Nanobody design against a DUF1476 domain-containing protein from Phycisphaerae

A phenylalanine on a helix otherwise rich in charged residues is the most distinctive feature of this site on the Phycisphaerae DUF1476 domain-containing protein. Beside it lies another helical stretch, where alanines and an isoleucine mix with polar side chains.

Target sequence: MSGFSKREDAFENKFAFDAEKRFKVEARRNKLLAQWFGDRAKMSADQIAQYAAELIQHDLKKPGDDDVLKKLAADLKARGVTVSETEVRAEMSRCVQIASEQTANEG

Starting nanobody: QVQLQESGGGLVQAGGSLTLSCAVSGLTSIINGVGWFRQAPGKEREFVAAIRYSGGRTYYTDSVKGRFTISRDNAKNTVFLQMNSLKPEDTAVYYCAANLLKLDDLFYISELYQYWGQGTQVTVSS

Predicted starting complex, target first:
Amino acid sequence: MSGFSKREDAFENKFAFDAEKRFKVEARRNKLLAQWFGDRAKMSADQIAQYAAELIQHDLKKPGDDDVLKKLAADLKARGVTVSETEVRAEMSRCVQIASEQTANEG
Amino acid sequence: QVQLQESGGGLVQAGGSLTLSCAVSGLTSIINGVGWFRQAPGKEREFVAAIRYSGGRTYYTDSVKGRFTISRDNAKNTVFLQMNSLKPEDTAVYYCAANLLKLDDLFYISELYQYWGQGTQVTVSS
């Protein structure tokens, strides 16, 4: 009984670890994107924290870089912030890179 | 701005008990949950316990189940961690953290917490 439970726990831990690592990168990317967004939209620290949570929650419902990009672009437009699609894509790529490096360094 | 302040840390003998408090202030209406994390010297920060504000559901890492209890006092915007049967391996800096997400399963991932306290030291001597 305990042997099967421990083996099942080990498998679940490996799967959770792999999913957790990917999710940590995405969550960090979204925090960085929210900061970048908030600086341009002149948001308070609490507003930036809420926006980071909105991006993370969006990823939980609809995973994929295109969905986050579309949300970010729409939100910038709604606040009257002028940013090209090219600049948004470049910033998203920069944030992914930084988030990946930070997560790898923390192990 | 949301702020978290831990209190109640200290030195306690193995087998003893300690209650940590996390006072939450500021725009508390945006908070959906609070978690406790701990970090021992030379180790990564690890999840201890969390409470989801909606429904009051609680979560614990395996090593503290049956010994630690997380609870919340809405009237005072305070979350507590009751720690019983303390062991030397419980020695760490304990941090409370707040999340703004409606989490079902990912409450143990520190990156999902947007606000963090400064930490309180718990030392368990043998």

Nanobody numbering is sequential along the chain. All structures here are computed, and every effect comes from comparing predicted interfaces, not from measurement. The binder starts out meeting the target mainly through CDR3, with help from CDR1 and the N-terminus.

Variant 1. I30L+Y108L changes the binder's I30, which rests on target Q50 from CDR1, and Y108, which lies against target E20 from CDR3. Predicted binding is weaker. L30 shifts to target D46, as does binder L27, while L108 makes no lasting contact. Losing the aromatic ring beside the glutamate may matter, but neither swap is isolated.

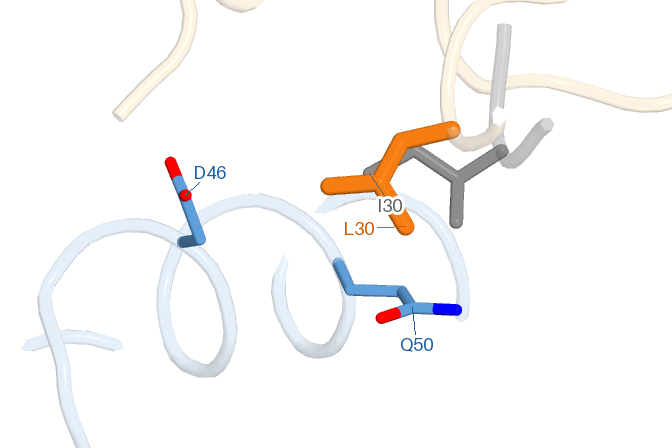
I30L near target D46 and Q50, with the old side chain gray, the new one orange and target residues blue. Here and below, any dashes link polar atoms that lie close in one sampled model; the text follows the consensus of the predictions, so the two can differ.

Variant 2. L100H+S110D alters two CDR3 residues: L100 covers target A49 and Q50, and S110 grazes target K31. The pair is computed to be strongly unfavorable. No reliable binding mode emerges. A polar histidine may suit the alanine surface poorly, though the aspartate could also contribute.

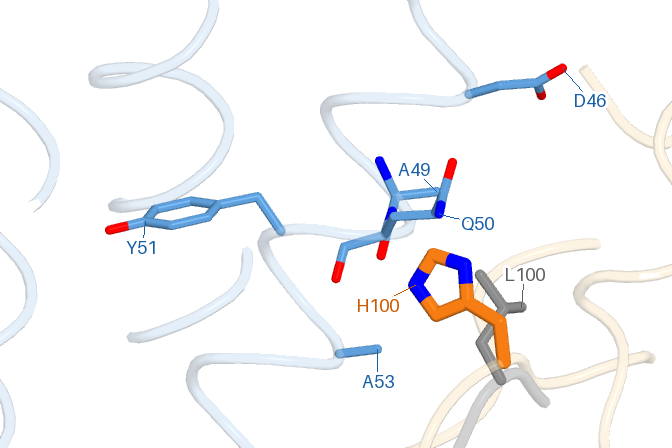
L100H laid onto the earlier design's pose, near target D46, A49, Q50, Y51 and A53.

Variant 3. In L27E+E111S, CDR1's L27 starts out brushing target D46 and Q50. CDR3's E111 lies along target K24 and R28, forms a salt bridge with R28, makes a backbone hydrogen bond to K31 and sits near the target's similarly charged E106. The variant underperforms badly in silico, and its placement is uncertain. Removing the salt bridge and bringing an acid toward target D46 are both plausible causes.

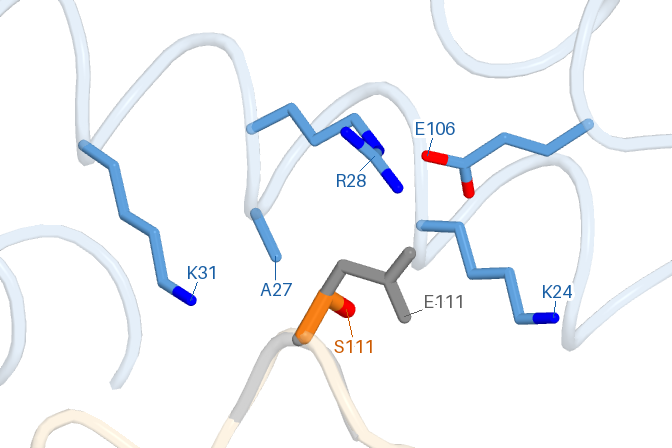
E111S overlaid on the earlier design's pose, with target K24, A27, R28, K31 and E106.

Variant 4. Y115N replaces a CDR3 tyrosine that hydrogen-bonds to target D46 and leans on target A49. Predicted binding weakens. N115 only skims A49, and binder L101 loses touch with target Q57. Asparagine is probably too short to cover the alanine and reach the aspartate.

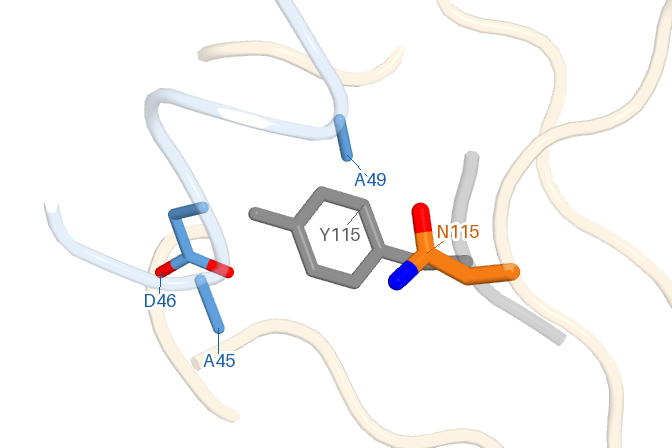
Y115N beside target A45, D46 and A49.

Variant 5. L112V shortens a CDR3 leucine that touches target F23 and I56. It outperforms the starting design in silico and becomes the running best. V112 keeps F23 but gives up I56, and binder L101 leaves target Q57. These losses do not explain the gain; a smaller, branched side chain may simply let the loop settle better.

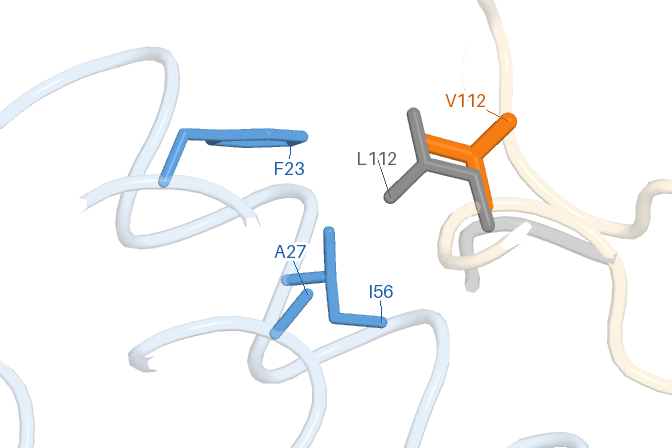
L112V with target F23, A27 and I56.

Variant 6. L100F+Y108K swaps the leucine over target A49 and Q50 and the tyrosine against target E20. Predicted binding is much weaker than for the running best. F100 keeps the leucine's partners, but K108 finds no stable contact despite its complementary charge. Binder L101 and L103 gain target Q57 and L60, respectively, while binder K102 loses its backbone hydrogen bond to Q57. Either the lost tyrosine or the added bulk could be responsible.

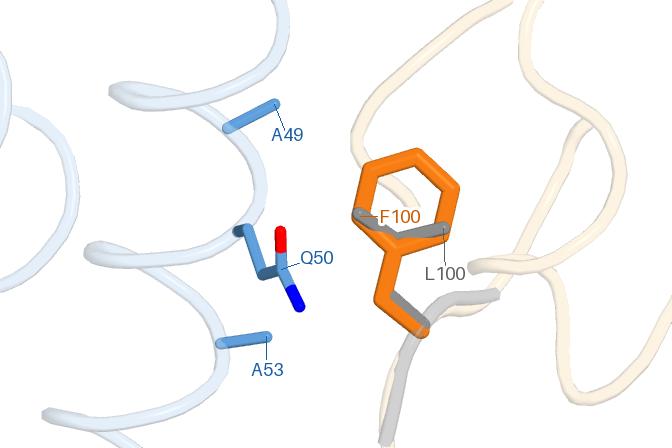
L100F near target A49, Q50 and A53.

Variant 7. L100V+L101V trims adjacent CDR3 leucines, the first on target A49 and Q50, the second on target A53 and I56. The change is computed to be very unfavorable. V101 retains its partners, whereas V100 hardly reaches A49 and A53. Alanines offer little side chain to meet, so the binder probably has to supply the length.

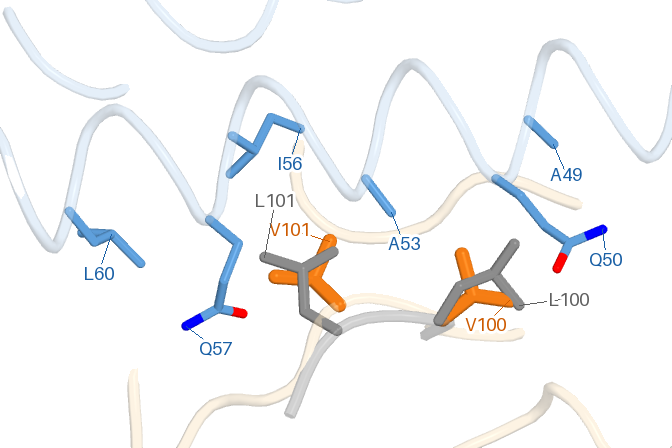
L100V and L101V along target A49, Q50, A53, I56, Q57 and L60.

Variant 8. Y115E puts an acid in place of the tyrosine that bonds to target D46 and covers A49. It underperforms the running best by a wide margin in silico, with no dependable docked arrangement. Glutamate cannot normally donate the hydrogen bond and would likely repel D46, which fits a larger penalty than asparagine's.

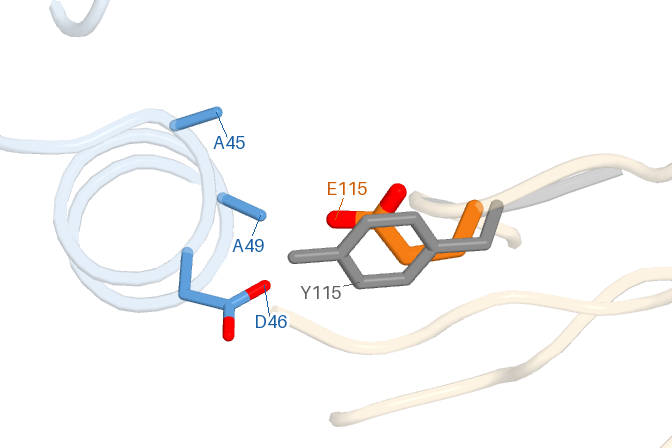
Y115E with target A45, D46 and A49.

Variant 9. I30A+Y115F shrinks the isoleucine on target Q50 and removes the tyrosine hydroxyl that bonds to target D46. Predicted binding is far weaker. A30 loses contact, and binder L27 moves against Q50. F115 lies on D46 and A49 without the hydrogen bond. The ring alone may be insufficient, although I30A could account for some or all of the loss.

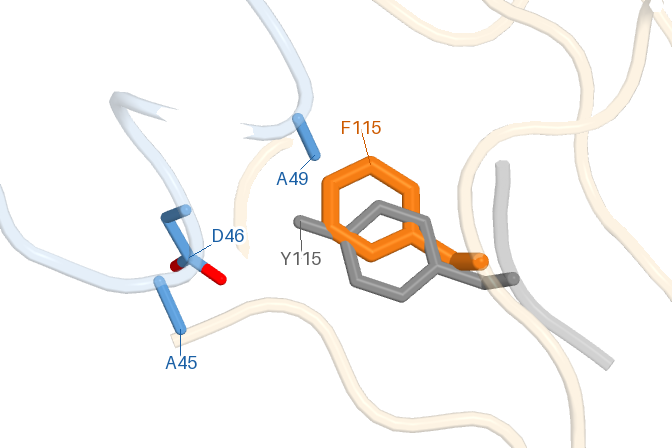
Y115F next to target A45, D46 and A49.

Variant 10. I109L+Q114F changes CDR3's I109, set against target E20, F23 and K24, and Q114, which touches only target A49. The pair is computed to be favorable and becomes the running best. L109 keeps the same partners, while F114 spreads across target K31, A49, A52, A53 and I56. Binder L101 regains target Q57 as binder K102 loses its bond there. The ring appears to fill a nonpolar hollow between the helices, a likely though not isolated source of the gain.

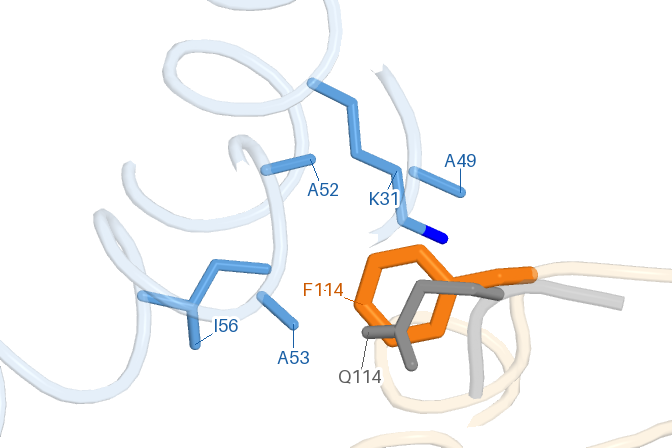
Q114F among target K31, A49, A52, A53 and I56.

Variant 11. K102N+F114Q replaces a CDR3 lysine in glancing contact with target Q57 and reverts the phenylalanine in that hollow. The variant underperforms in silico. N102 makes a backbone hydrogen bond to Q57, but Q114 reaches only target A49. This supports the value of the ring, with the caveat that position 102 also changes.

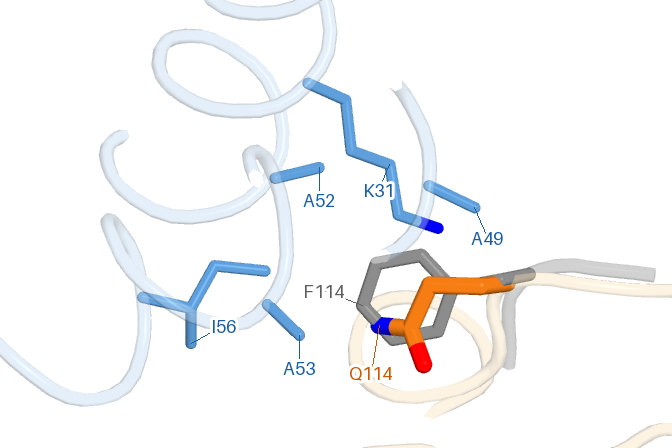
F114Q with target K31, A49, A52, A53 and I56.

Variant 12. L101G+E111P removes the leucine on target A53, I56 and Q57, along with the glutamate that lies on target K24, A27 and R28 and pairs with R28. Predicted binding is sharply weaker. G101 scarcely meets A53 and Q57. P111 keeps K24 and the backbone bond to target K31 but cannot form the salt bridge. Both losses could contribute, as could altered loop flexibility.

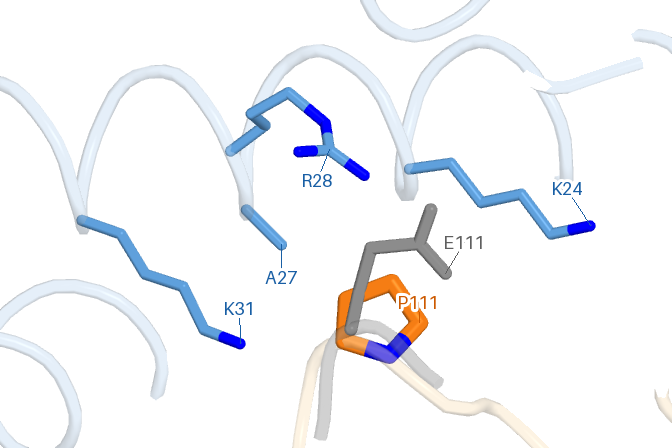
E111P near target K24, A27, R28 and K31.

Variant 13. E111R reverses the charge of the binder's partner for target R28. The swap is computed to be highly unfavorable, and the complex cannot be modelled with confidence. An arginine would face target K24, R28 and K31, so repulsion probably replaces attraction. This basic cluster seems to matter more than the nearby target E106.

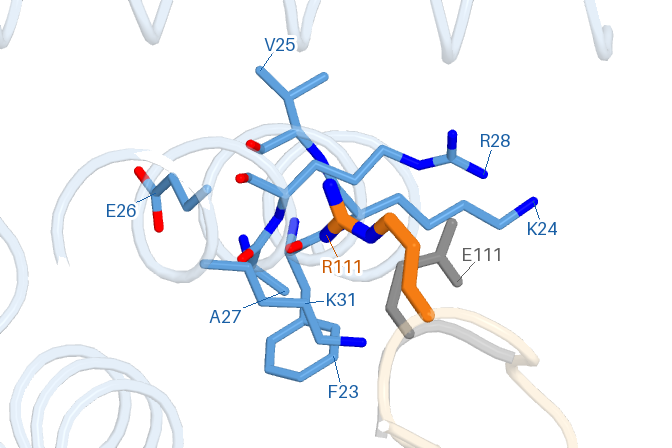
E111R placed on the earlier design's pose, with target residues F23 through R28 and K31.

Variant 14. L109F+F114W enlarges the leucine on target E20, F23 and K24 and the phenylalanine in the hollow around target A52. Predicted binding is weaker. Both new rings keep their predecessors' partners, and binder K102 recovers its backbone bond to target Q57. The contacts do not explain the decline, though one or both rings may be too large.

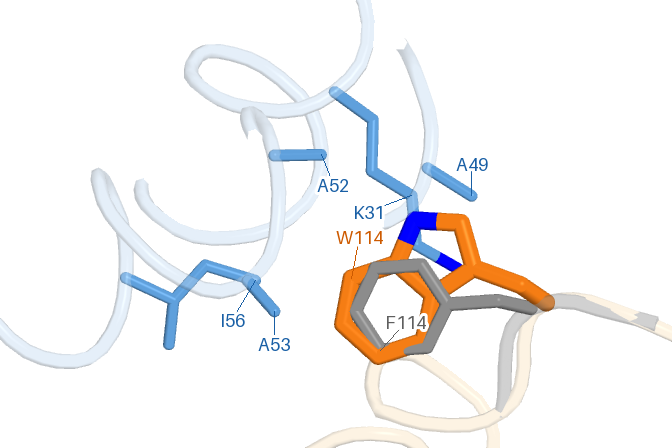
F114W amid target K31, A49, A52, A53 and I56.

Variant 15. L106K+S110E introduces charges in CDR3 at binder L106, which rests on target F23, and S110, which grazes target K31. It outperforms the running best in silico and takes its place. K106 still lies on F23 and E110 only brushes K31, so the contacts leave the gain unexplained. Lysine's long carbon chain can stand in for leucine, and the added acid may complement the basic cluster from a distance.

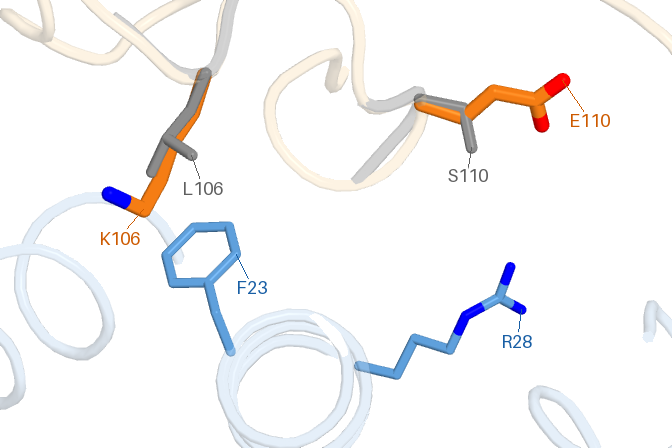
L106K and S110E with target F23 and R28.

Variant 16. L109E places an acid where leucine meets target E20, F23 and K24. The result is computed to be strongly unfavorable. E109 keeps F23 and K24 but sits close to the negative E20. Binder Y108 loses its hydrogen bond and packing with E20, and binder V2 loses its backbone bond to target D46. New contacts from binder K106 to target L60 and a salt bridge from binder E111 to target K31 do not compensate. Repulsion from E20 is the likely cause.

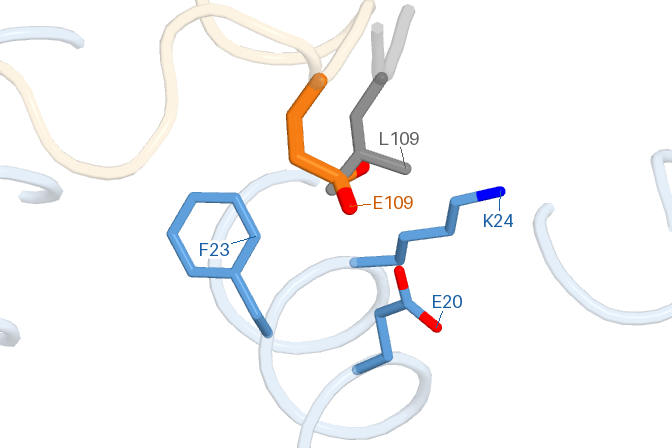
L109E beside target E20, F23 and K24.

Variant 17. I30F+L109S enlarges the isoleucine on target Q50 and shrinks the leucine on target E20, F23 and K24. Predicted binding is weaker. F30 touches target D46 and Q50, while binder Q1, V2 and L27 lose D46, and S109 only just reaches F23. Binder L103, K106 and E111 gain contacts with target Q57, L60 and K31, respectively. Crowding at D46 and lost cover over F23 are both possible reasons.

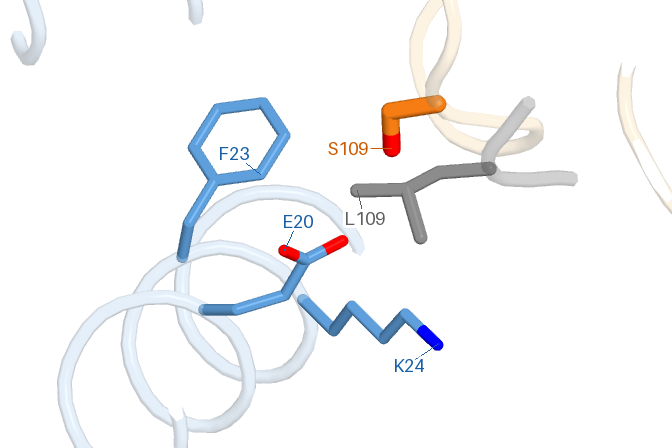
L109S near target E20, F23 and K24.

The overall best is variant 15, which carries L106K+I109L+S110E+L112V+Q114F. Its modelled interface is confident, and its predicted binding is much stronger than that of the starting design.

Final nanobody: QVQLQESGGGLVQAGGSLTLSCAVSGLTSIINGVGWFRQAPGKEREFVAAIRYSGGRTYYTDSVKGRFTISRDNAKNTVFLQMNSLKPEDTAVYYCAANLLKLDDKFYLEEVYFYWGQGTQVTVSS

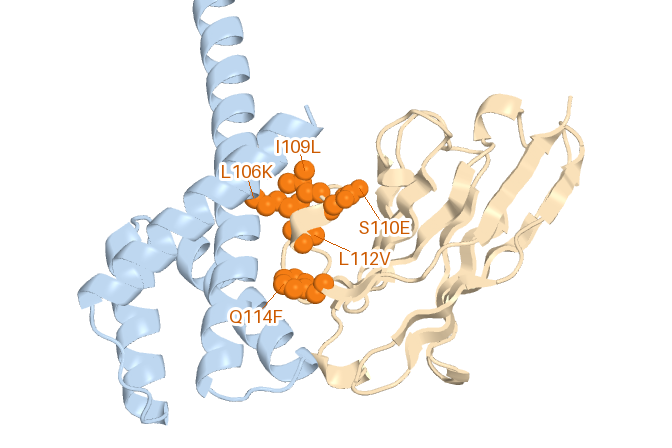
The final complex, with the target pale blue, the binder pale orange and side chains that differ from the start as orange spheres.

For this target, the predictions favor a CDR3 that combines nonpolar cover with a few well-placed polar groups. Single swaps give the clearest guidance on binder positions: glutamate at 111 facing target R28, tyrosine at 115 reaching target D46 over A49, valine over leucine at 112 beside target F23, and leucine over glutamate at 109.

Paired swaps suggest, less firmly, phenylalanine at binder position 114 in the hollow around target A52, leucines at 100 and 101 along the alanine-rich helix, tyrosine at 108 against target E20 and isoleucine at 30 on target Q50. Lysine at 106 and glutamate at 110 are favored as a pair.

The predictions most clearly disfavor like charges: an acid at binder 109 or 115, or arginine at 111. They also argue against trimming the leucines at 100 and 101 together, and larger rings at 109 and 114 bring no modelled benefit in combination.